# A nanobody against a GntR-type helix-turn-helix protein from Amycolatopsis

Target, an HTH gntR-type domain-containing protein: METGTAGLAPFERIAETVRRAIARGDLKPGDQLPTNRQFAAQHGVSVSTGVKALSLLQEAGWLVSRASIGVFVADSPPADDVPVTLGGLRQQVADLTAVVDKLQQRLTALETASTTRTAE

Starting nanobody (VHH): QVQLVESGGGLVQAGGSLRLSCAASGSGIRINQMGWYRQAPGKQRDFLAVIKSGGGTDYADSVKGRFTISRDNAKNTAYLQMNSLKVEDTAVYYCAATTERNPLKLYWGQGTQVTVSS

Predicted starting complex, target first:
């Protein structure tokens, strides 16, 4: 992901989508991914952009390539839910920060209502 | 799960035509993309054509103008109409599909042989 205003690059967004599908069990060890052509078409990107995303996942242990056969989910993919790109990591931190902020606001409201014995 | 079954393969003379079918089955499936590939002996599996649920298509340059992919969404079936067949089109033809529920998982058919004689 690019920092600041641009958001995630296409290959980062695509890699994160695949990683999350594996992490939540929608793709299982040994499942075969679409061919490079179908994968790129599905995500509306060039074949080279799709391959870049899949290569990052292979380097990080989420996918394996079997020569002349295709790309498969690794037998023992990483157990954590951690993005494989810097942009993805930054987006995850931003998302968690927003959730924490929202939870803090709700907690403060609840504590204020509990300590303000005006109507109860 | 999803099963893909190809049919329509066989022996045909050069210049002839053949229509392949790929029927997808499975409980409650909705097919995202359906594609056709082929593999001649000793060669890599080559892309031929793909069709999306909305009807958008793409073709390999080597078959554009001779092959036409279509689909019947009600039957979860894709068709490959092959015209002006050449001896070099001889191969095992494979159907491959993804589903809307699991679009990142590819399913393959078992293949059907097409042999083009001179």
């Amino acid at each position: 992901m690019e920092t600041g205003t641009a958001g995630l690059a296409p290959f980062e967004r695509i890699a994160e989508t695949v990683r999350r599908a594996i992490a939540r069990g929608d793709l299982k060890p040994g499942d075969q991914l679409p061919t490079n052509r179908q994968f790129a078409a599905q995500h509306g990107v060039s074949v080279s952009t799709g391959v870049k995303a899949l290569s990052l996942l292979q380097e990080a242990g989420w996918l394996v390539s079997r020569a002349s056969i295709g790309v498969f989910v690794a037998d023992s993919p990483p157990a954590d839910d951690v993005p494989v790109t810097l942009g993805g990591l930054r987006q995850q931190v931003a998302d968690l920060t927003a959730v924490v902020d929202k939870l803090q606001q709700r907690l403060t409201a609840l504590e204020t209502a509990s300590t303000t014995r005006t109507a109860e | 799960q999803v099963q893909l079954v190809e049919s329509g393969g066989g022996l045909v003379q050069a210049g002839g035509s053949l229509r392949l079918s790929c029927a997808a089955s499975g409980s409650g499936i909705r097919i995202n993309q359906m594609g056709w590939y082929r593999q001649a002996p000793g060669k890599q599996r080559d892309f031929l054509a793909v069709i999306k649920s909305g009807g958008g298509t793409d073709y390999a340059d080597s078959v554009k103008g001779r092959f036409t992919i279509s689909r019947d969404n009600a039957k979860n079936t894709a068709y490959l109409q092959m015209n002006s067949l050449k001896v070099e089109d001889t191969a095992v033809y494979y159907c491959a599909a993804t589903t809307e529920r699991n679009p990142l998982k590819l399913y393959w058919g078992q293949g059907t042989q097409v042999t083009v004689s001179s």

The site combined helical target residues, including V18 and much of R37 to H43, with loop residues between target D26 and T35. Numbering is sequential along each chain rather than by an antibody scheme, and residues belong to the binder unless marked as the target's.

In the starting design, CDR3 lay along that loop. L104 rested against target V18, L27 and F39, K105 formed a salt bridge with target D31, and L106 paired its backbone with that of target Q32. The framework residues Y37, F47 and W108 covered target Q32, T35, R37 and Q38, while D58 in CDR2 formed a salt bridge with target R37.

All structures and outcomes here were computed, and none came from an assay. Each variant was built on the best design so far, called the working design, and compared with it.

## CDR3 along the target loop

Should the binder carry Y59F, L104F and K105T, the prediction was that its affinity would fall sharply. No reliable pose emerged, so only the old contacts offered clues. Threonine could not replace the charge that K105 presented to target D31, and phenylalanine may have fitted poorly where L104 met target V18, L27 and F39. Y59, in CDR2, had only grazed target R37.

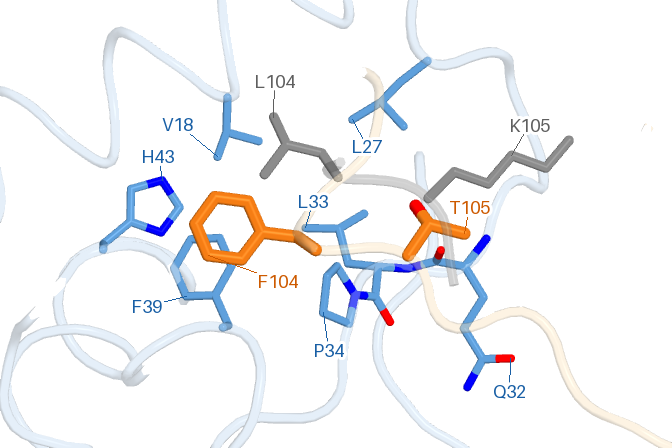
L104F and K105T are overlaid on the earlier pose, with old side chains gray, new ones orange and target residues, including V18, L27 and F39, blue. Dashes in these pictures mark polar contacts in a single prediction; some don't hold up in repeat predictions, and the text doesn't count them.

The variant with T98F, K105T and L106F behaved in the model as a severely compromised binder and could not be placed with confidence. T98 and L106 had both leaned on target P34, so two aromatic rings may have crowded that proline. The positive charge facing target D31 was also removed again.

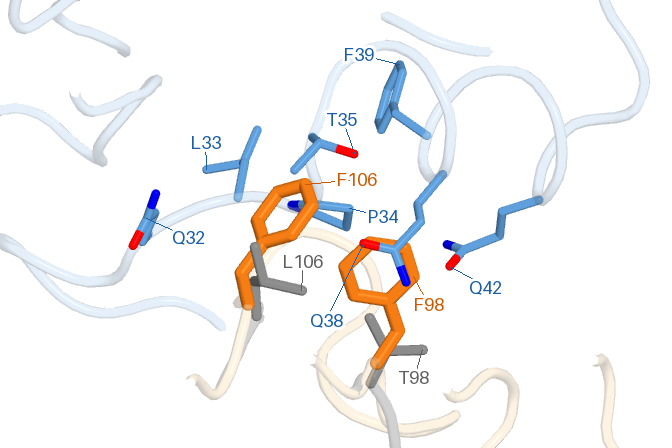
L106F and T98F are overlaid on the earlier pose near target Q32, P34 and Q42.

The computed call for Y59R and N102D was that binding was far down. N102 had hydrogen bonded to the backbone of target D26. Aspartate lacks the amide donor and would bring negative charge near target D26 and D31, while R59 might repel target R37. Without a dependable pose, both explanations remained conjecture.

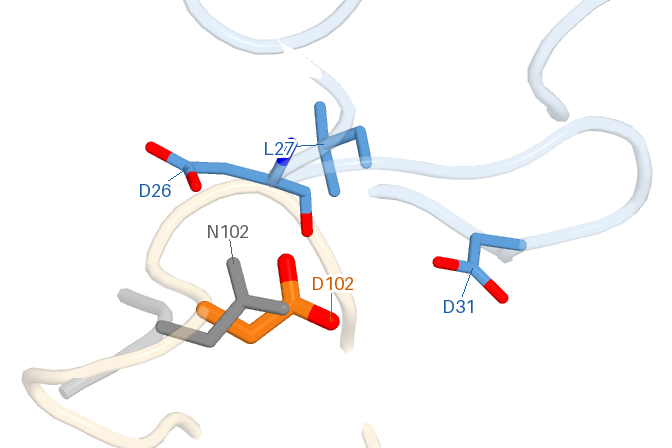
N102D is overlaid on the earlier pose beside target D26, L27 and D31.

The binder bearing Y59H, T98P and K105P was predicted to stick far worse than the working design, and its placement was uncertain. Prolines restrict the backbone and could have distorted CDR3 where T98 met target P34 and K105 paired with target D31. Any effect of histidine near target R37 could not be separated out.

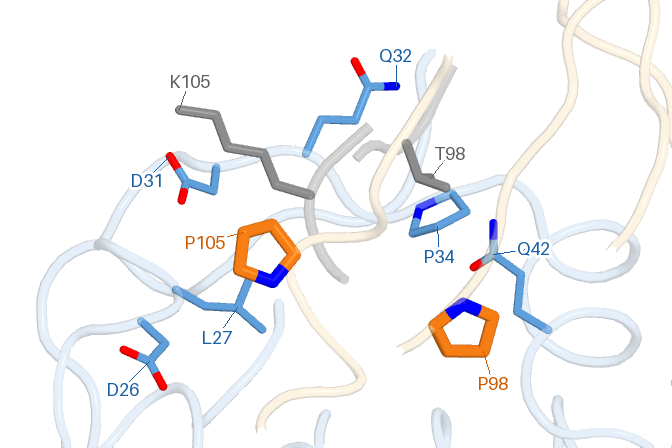
K105P and T98P are shown with target D31, P34 and Q42.

## The hydrophobic patch and its rim

With L104Y and L106Y, the binder's affinity was expected to fall steeply. Both leucines had made nonpolar contacts, L104 with the patch of target V18, L27 and F39, and L106 with target Q32 and P34. One or both larger rings may have been hard to accommodate, but no trustworthy pose showed which.

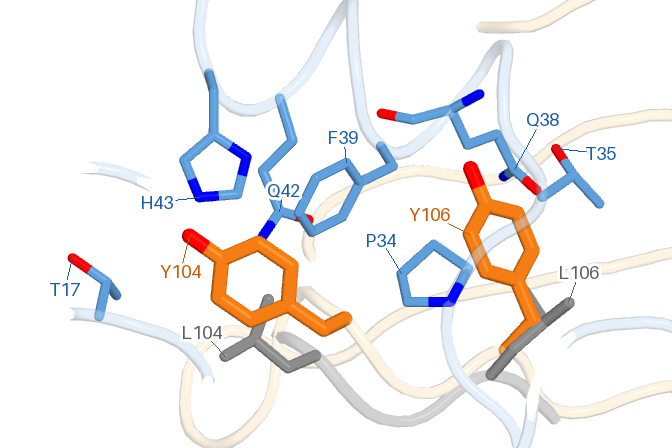
L104Y and L106Y are overlaid on the earlier pose near target T17, P34, F39 and H43.

The variant with Y59L and L104Y behaved as an improved binder in the prediction and became the working design. Y104 kept the contacts with target V18, L27 and F39, reached target T17 and H43, and hydrogen bonded to that histidine. A ring tipped with a hydroxyl plausibly suited a greasy patch with a polar rim. L59 only brushed target R37, as tyrosine had, though it may still have contributed. Tyrosine at 104 was therefore acceptable, at least with leucines at 59 and 106.

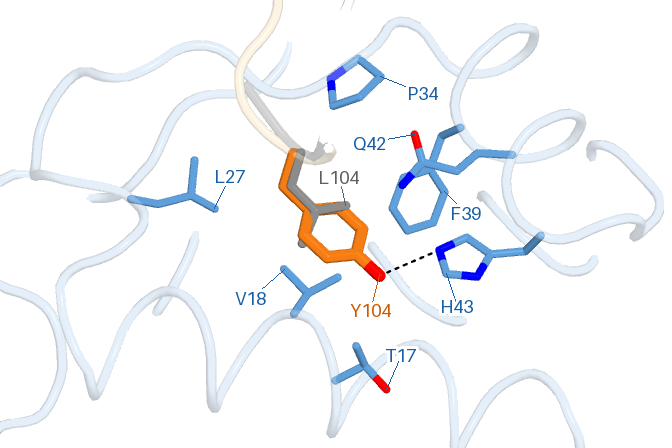
L104Y is shown among target T17, V18, L27, F39 and H43.

For K105P and L106F, predicted binding was far down, with no settled pose. Proline removed the charge paired with target D31. It also constrained the chain right beside L106, which had bonded to the backbone of target Q32 and lain against target Q32, L33 and P34. A bulkier ring there may have added strain.

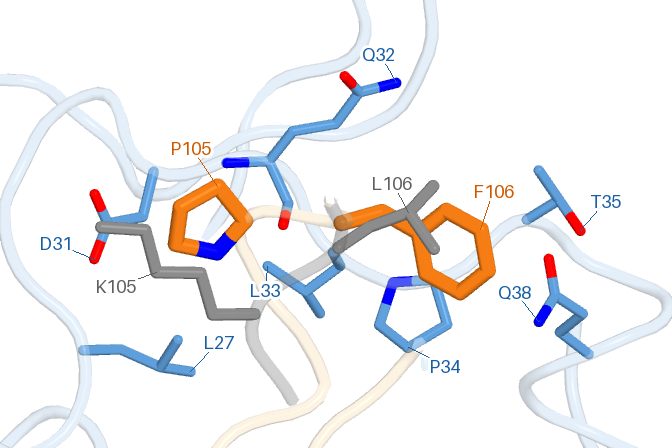
L106F and K105P are overlaid on the earlier pose along target D31 to T35.

The binder bearing N32G and Y104L was modelled as holding the target far less well than the working design. In CDR1, N32 had hydrogen bonded to target Q42, whereas glycine made no lasting contact. L104 retained target V18, L27 and F39 but gave up target T17 and H43. Losing hydrogen bonds to neighbouring helix residues together may explain the drop.

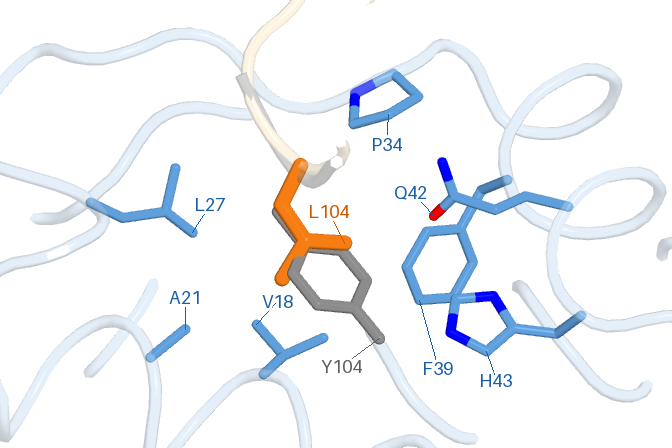
Y104L is shown with target V18, L27, F39 and H43.

## CDR1 and CDR3 against the target helix

Given Q33T, P103H and Y104N, the binder's affinity was predicted to rise, and all three edits entered the working design. Q33 had bonded to the backbone of target Q38, while the shorter T33 hydrogen bonded to both target Q38 and Q42. H103 lay against target Q42 without proline's backbone bond. N104 kept a hydrogen bond to target H43 but packed only against target L27.

Elsewhere, V50 and K52 gained contact with target A41, and T98 gained a hydrogen bond to target Q42 as N32 lost its own. A smaller residue at 33 may have let the helix settle closer, although no variant isolated that edit.

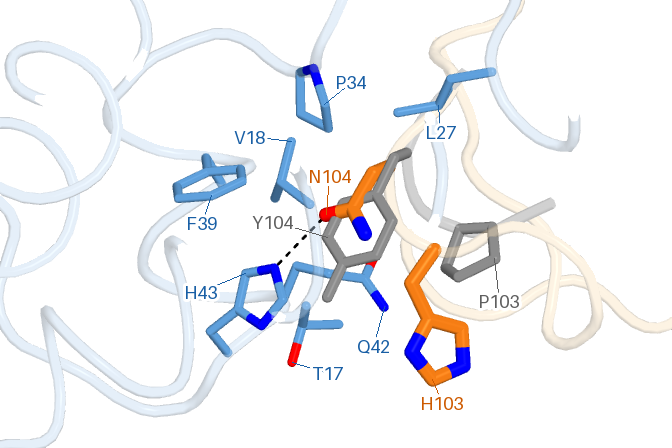
Y104N and P103H are shown with target L27, Q42 and H43.

The variant with T33Q, A97T and T98W scored as a much weaker predicted binder and lacked a credible pose. It removed both threonines that bonded to target Q42 and put a large indole where T98 had met target P34. A97 had been only marginally in contact with target Q38, so its role was unclear.

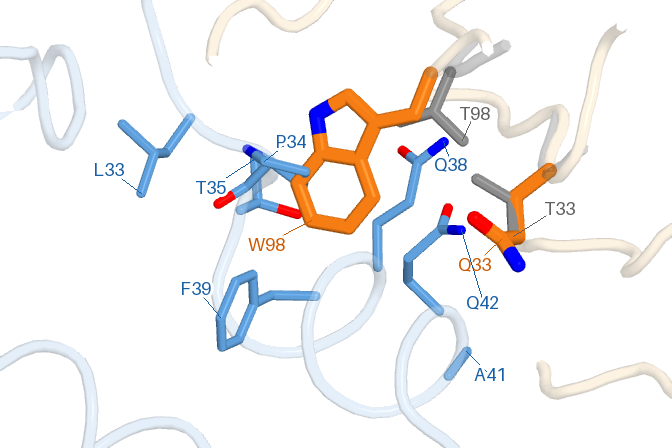
T98W and T33Q are overlaid on the earlier pose near target P34, Q38 and Q42.

The call for N102Y, H103P and N104L was that modelled binding was up, and this became the working design. P103 regained its backbone hydrogen bond to target Q42, and N32 bonded to that glutamine again. L104 traded the bond to target H43 for nonpolar contact with target V18 as well as L27. Y102 lost asparagine's bond to the backbone of target D26 and hardly reached that residue, so the contacts did not explain any benefit from tyrosine.

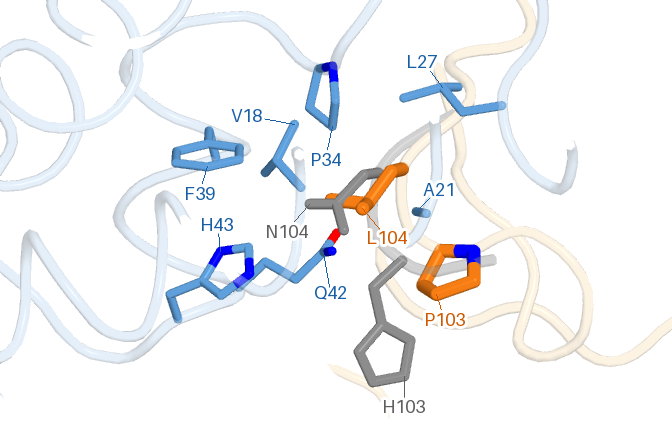
N104L and H103P are shown with target V18, L27, Q42 and H43.

The binder bearing Y102K, L104Y and K105N was expected to stick much more weakly than the working design, and no firm pose was found. Y102 had scarcely met target D26, and tyrosine had earlier fitted the patch at target V18 and L27. Suspicion therefore fell mainly on the lost salt bridge to target D31, though Y104 might have fitted differently in this background.

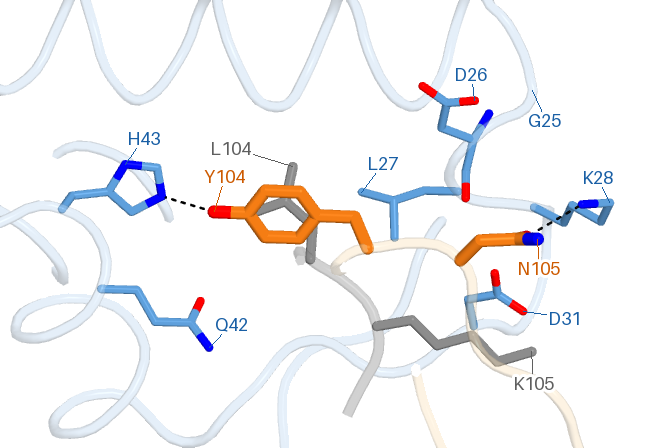
L104Y and K105N are shown with target L27, D31 and H43.

Were the binder to carry L59V, T98I and P103I, its computed affinity would fall a long way. Isoleucine at 98 lacked the hydroxyl available to target Q42, and replacing P103 may have loosened a backbone that bonded to the same residue. L59 had been peripheral, near target R37. The new complex was too uncertain to check these ideas.

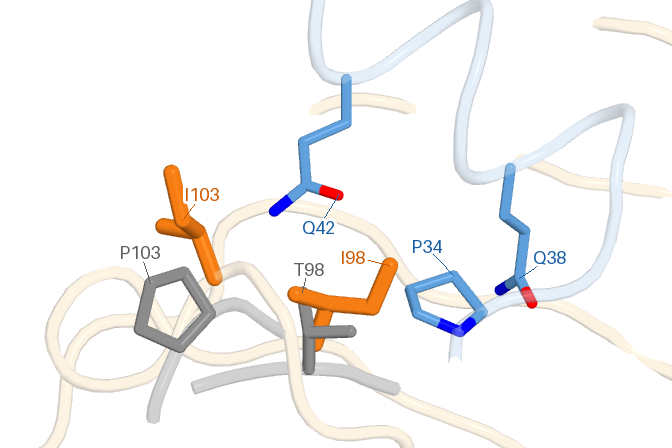
T98I and P103I are shown with target P34, Q38 and Q42.

The variant with T33Q, K52R and L59Y behaved as a badly compromised binder in the model, with no clear placement. K52 had only skimmed target A41 and Q42, as L59 had target R37. The most evident loss was T33 with its bonds to target Q38 and Q42, but indirect effects of the CDR2 edits remained possible.

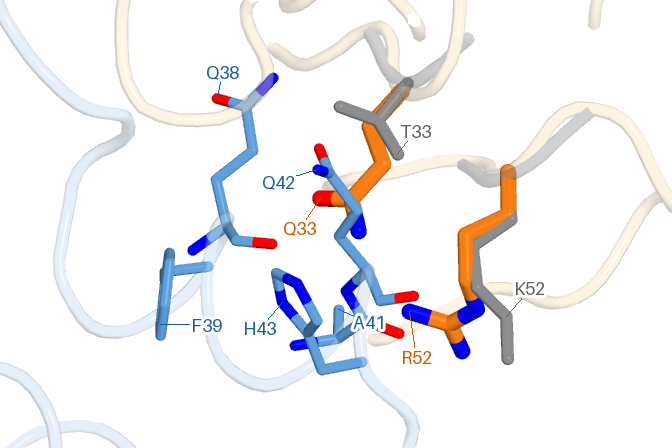
T33Q and K52R are overlaid on the earlier pose near target Q38, A41 and Q42.

## Binder positions 102 to 106 and the end of CDR1

For P103K, L104V and L106I, the prediction put binding far down and gave no reliable pose. Valine and isoleucine remain hydrophobic but branch next to the backbone. That may have shortened the reach of 104 toward target V18 and L27 and disturbed the pairing of 106 with target Q32. Lysine also removed proline's rigidity near target Q42.

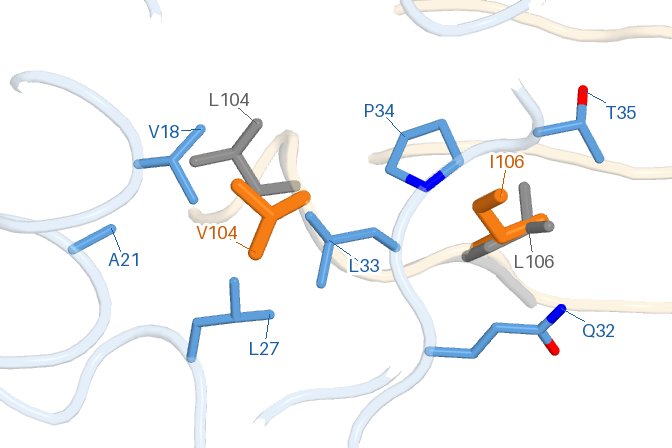
L104V and L106I are overlaid on the earlier pose near target V18, L27, Q32 and P34.

The binder bearing M34H, Y102N and K105D was computed to hold on far worse than the working design, without a convincing pose. D105 replaced the salt bridge partner of target D31 with a like charge, a plausible source of repulsion. M34 had little contact with target Q38, but this position usually faces the nanobody core, which histidine could upset. Asparagine at 102 had been tolerated earlier.

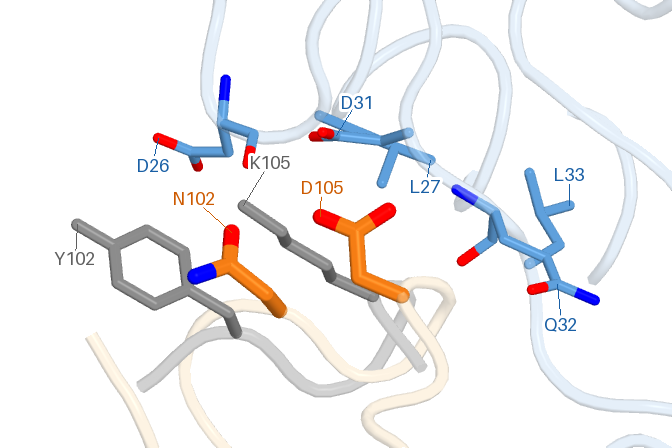
K105D and Y102N are overlaid on the earlier pose beside target D26, L27 and D31.

With G35A, L59Q and L106G, affinity was predicted to drop heavily, and the pose was unresolved. Glycine removed the side chain that had covered target Q32, L33 and P34, and its flexibility may have weakened the backbone pairing there. G35 and L59 had made only glancing contact with target Q38 and R37, respectively.

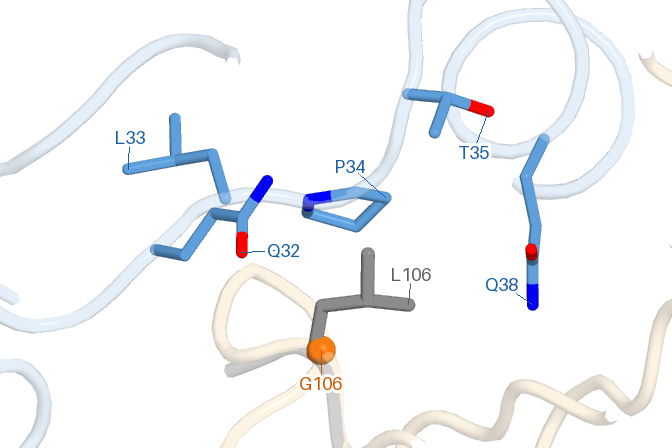
L106G is overlaid on the earlier pose beside target Q32, L33 and P34.

The variant with Y102F, P103A and L104I was modelled as a greatly weakened binder with no dependable pose. Y102 had offered little to target D26. Alanine may have relaxed the backbone facing target Q42, and isoleucine may have matched target V18 and L27 less well, but the contacts did not readily explain so large a loss.

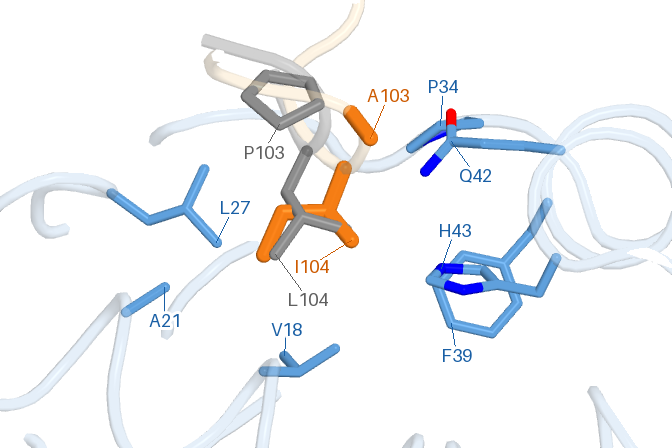
L104I and P103A are shown with target V18, L27 and Q42.

## The whole interface

The best design overall came from the variant with N102Y, H103P and N104L. It differed from the start by Q33T, Y59L and N102Y, had a confidently modelled interface, and was predicted to bind far better.

Its sequence was: QVQLVESGGGLVQAGGSLRLSCAASGSGIRINTMGWYRQAPGKQRDFLAVIKSGGGTDLADSVKGRFTISRDNAKNTAYLQMNSLKVEDTAVYYCAATTERYPLKLYWGQGTQVTVSS

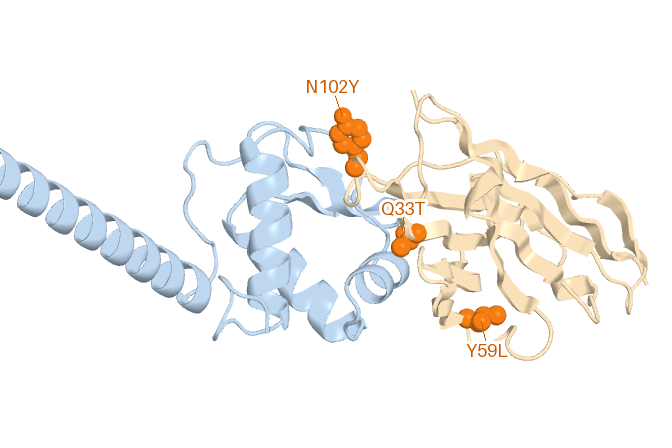
The final complex is shown with the target pale blue, the binder pale orange and the side chains that differ from the start as orange spheres.

On the target helix, the predictions favored compact polar partners for target Q38 and Q42. N32, T33 and T98 supplied these, helped by the backbones of A96 and P103. Around them, the aromatic Y37, F47 and W108 met target T35 and R37, the acidic D58 paired with target R37, and Q44 bonded to target S68, although none of these was varied. L59 and Y102 were carried forward without contacts that explained a benefit.

Along the target loop, the predictions favored lysine at 105 opposite target D31 and leucine at 106 across target Q32 to P34, with its backbone pairing intact. Position 104 allowed more choice, with leucine covering target V18 and L27, or tyrosine or asparagine reaching target H43 in suitable backgrounds.

Because edits always came in groups, the cautions are inferences. The predictions disfavored variants that removed or reversed the charge at 105, replaced L106, put bulky nonpolar residues or proline at 98, placed valine or isoleucine at 104, or returned T33 to glutamine.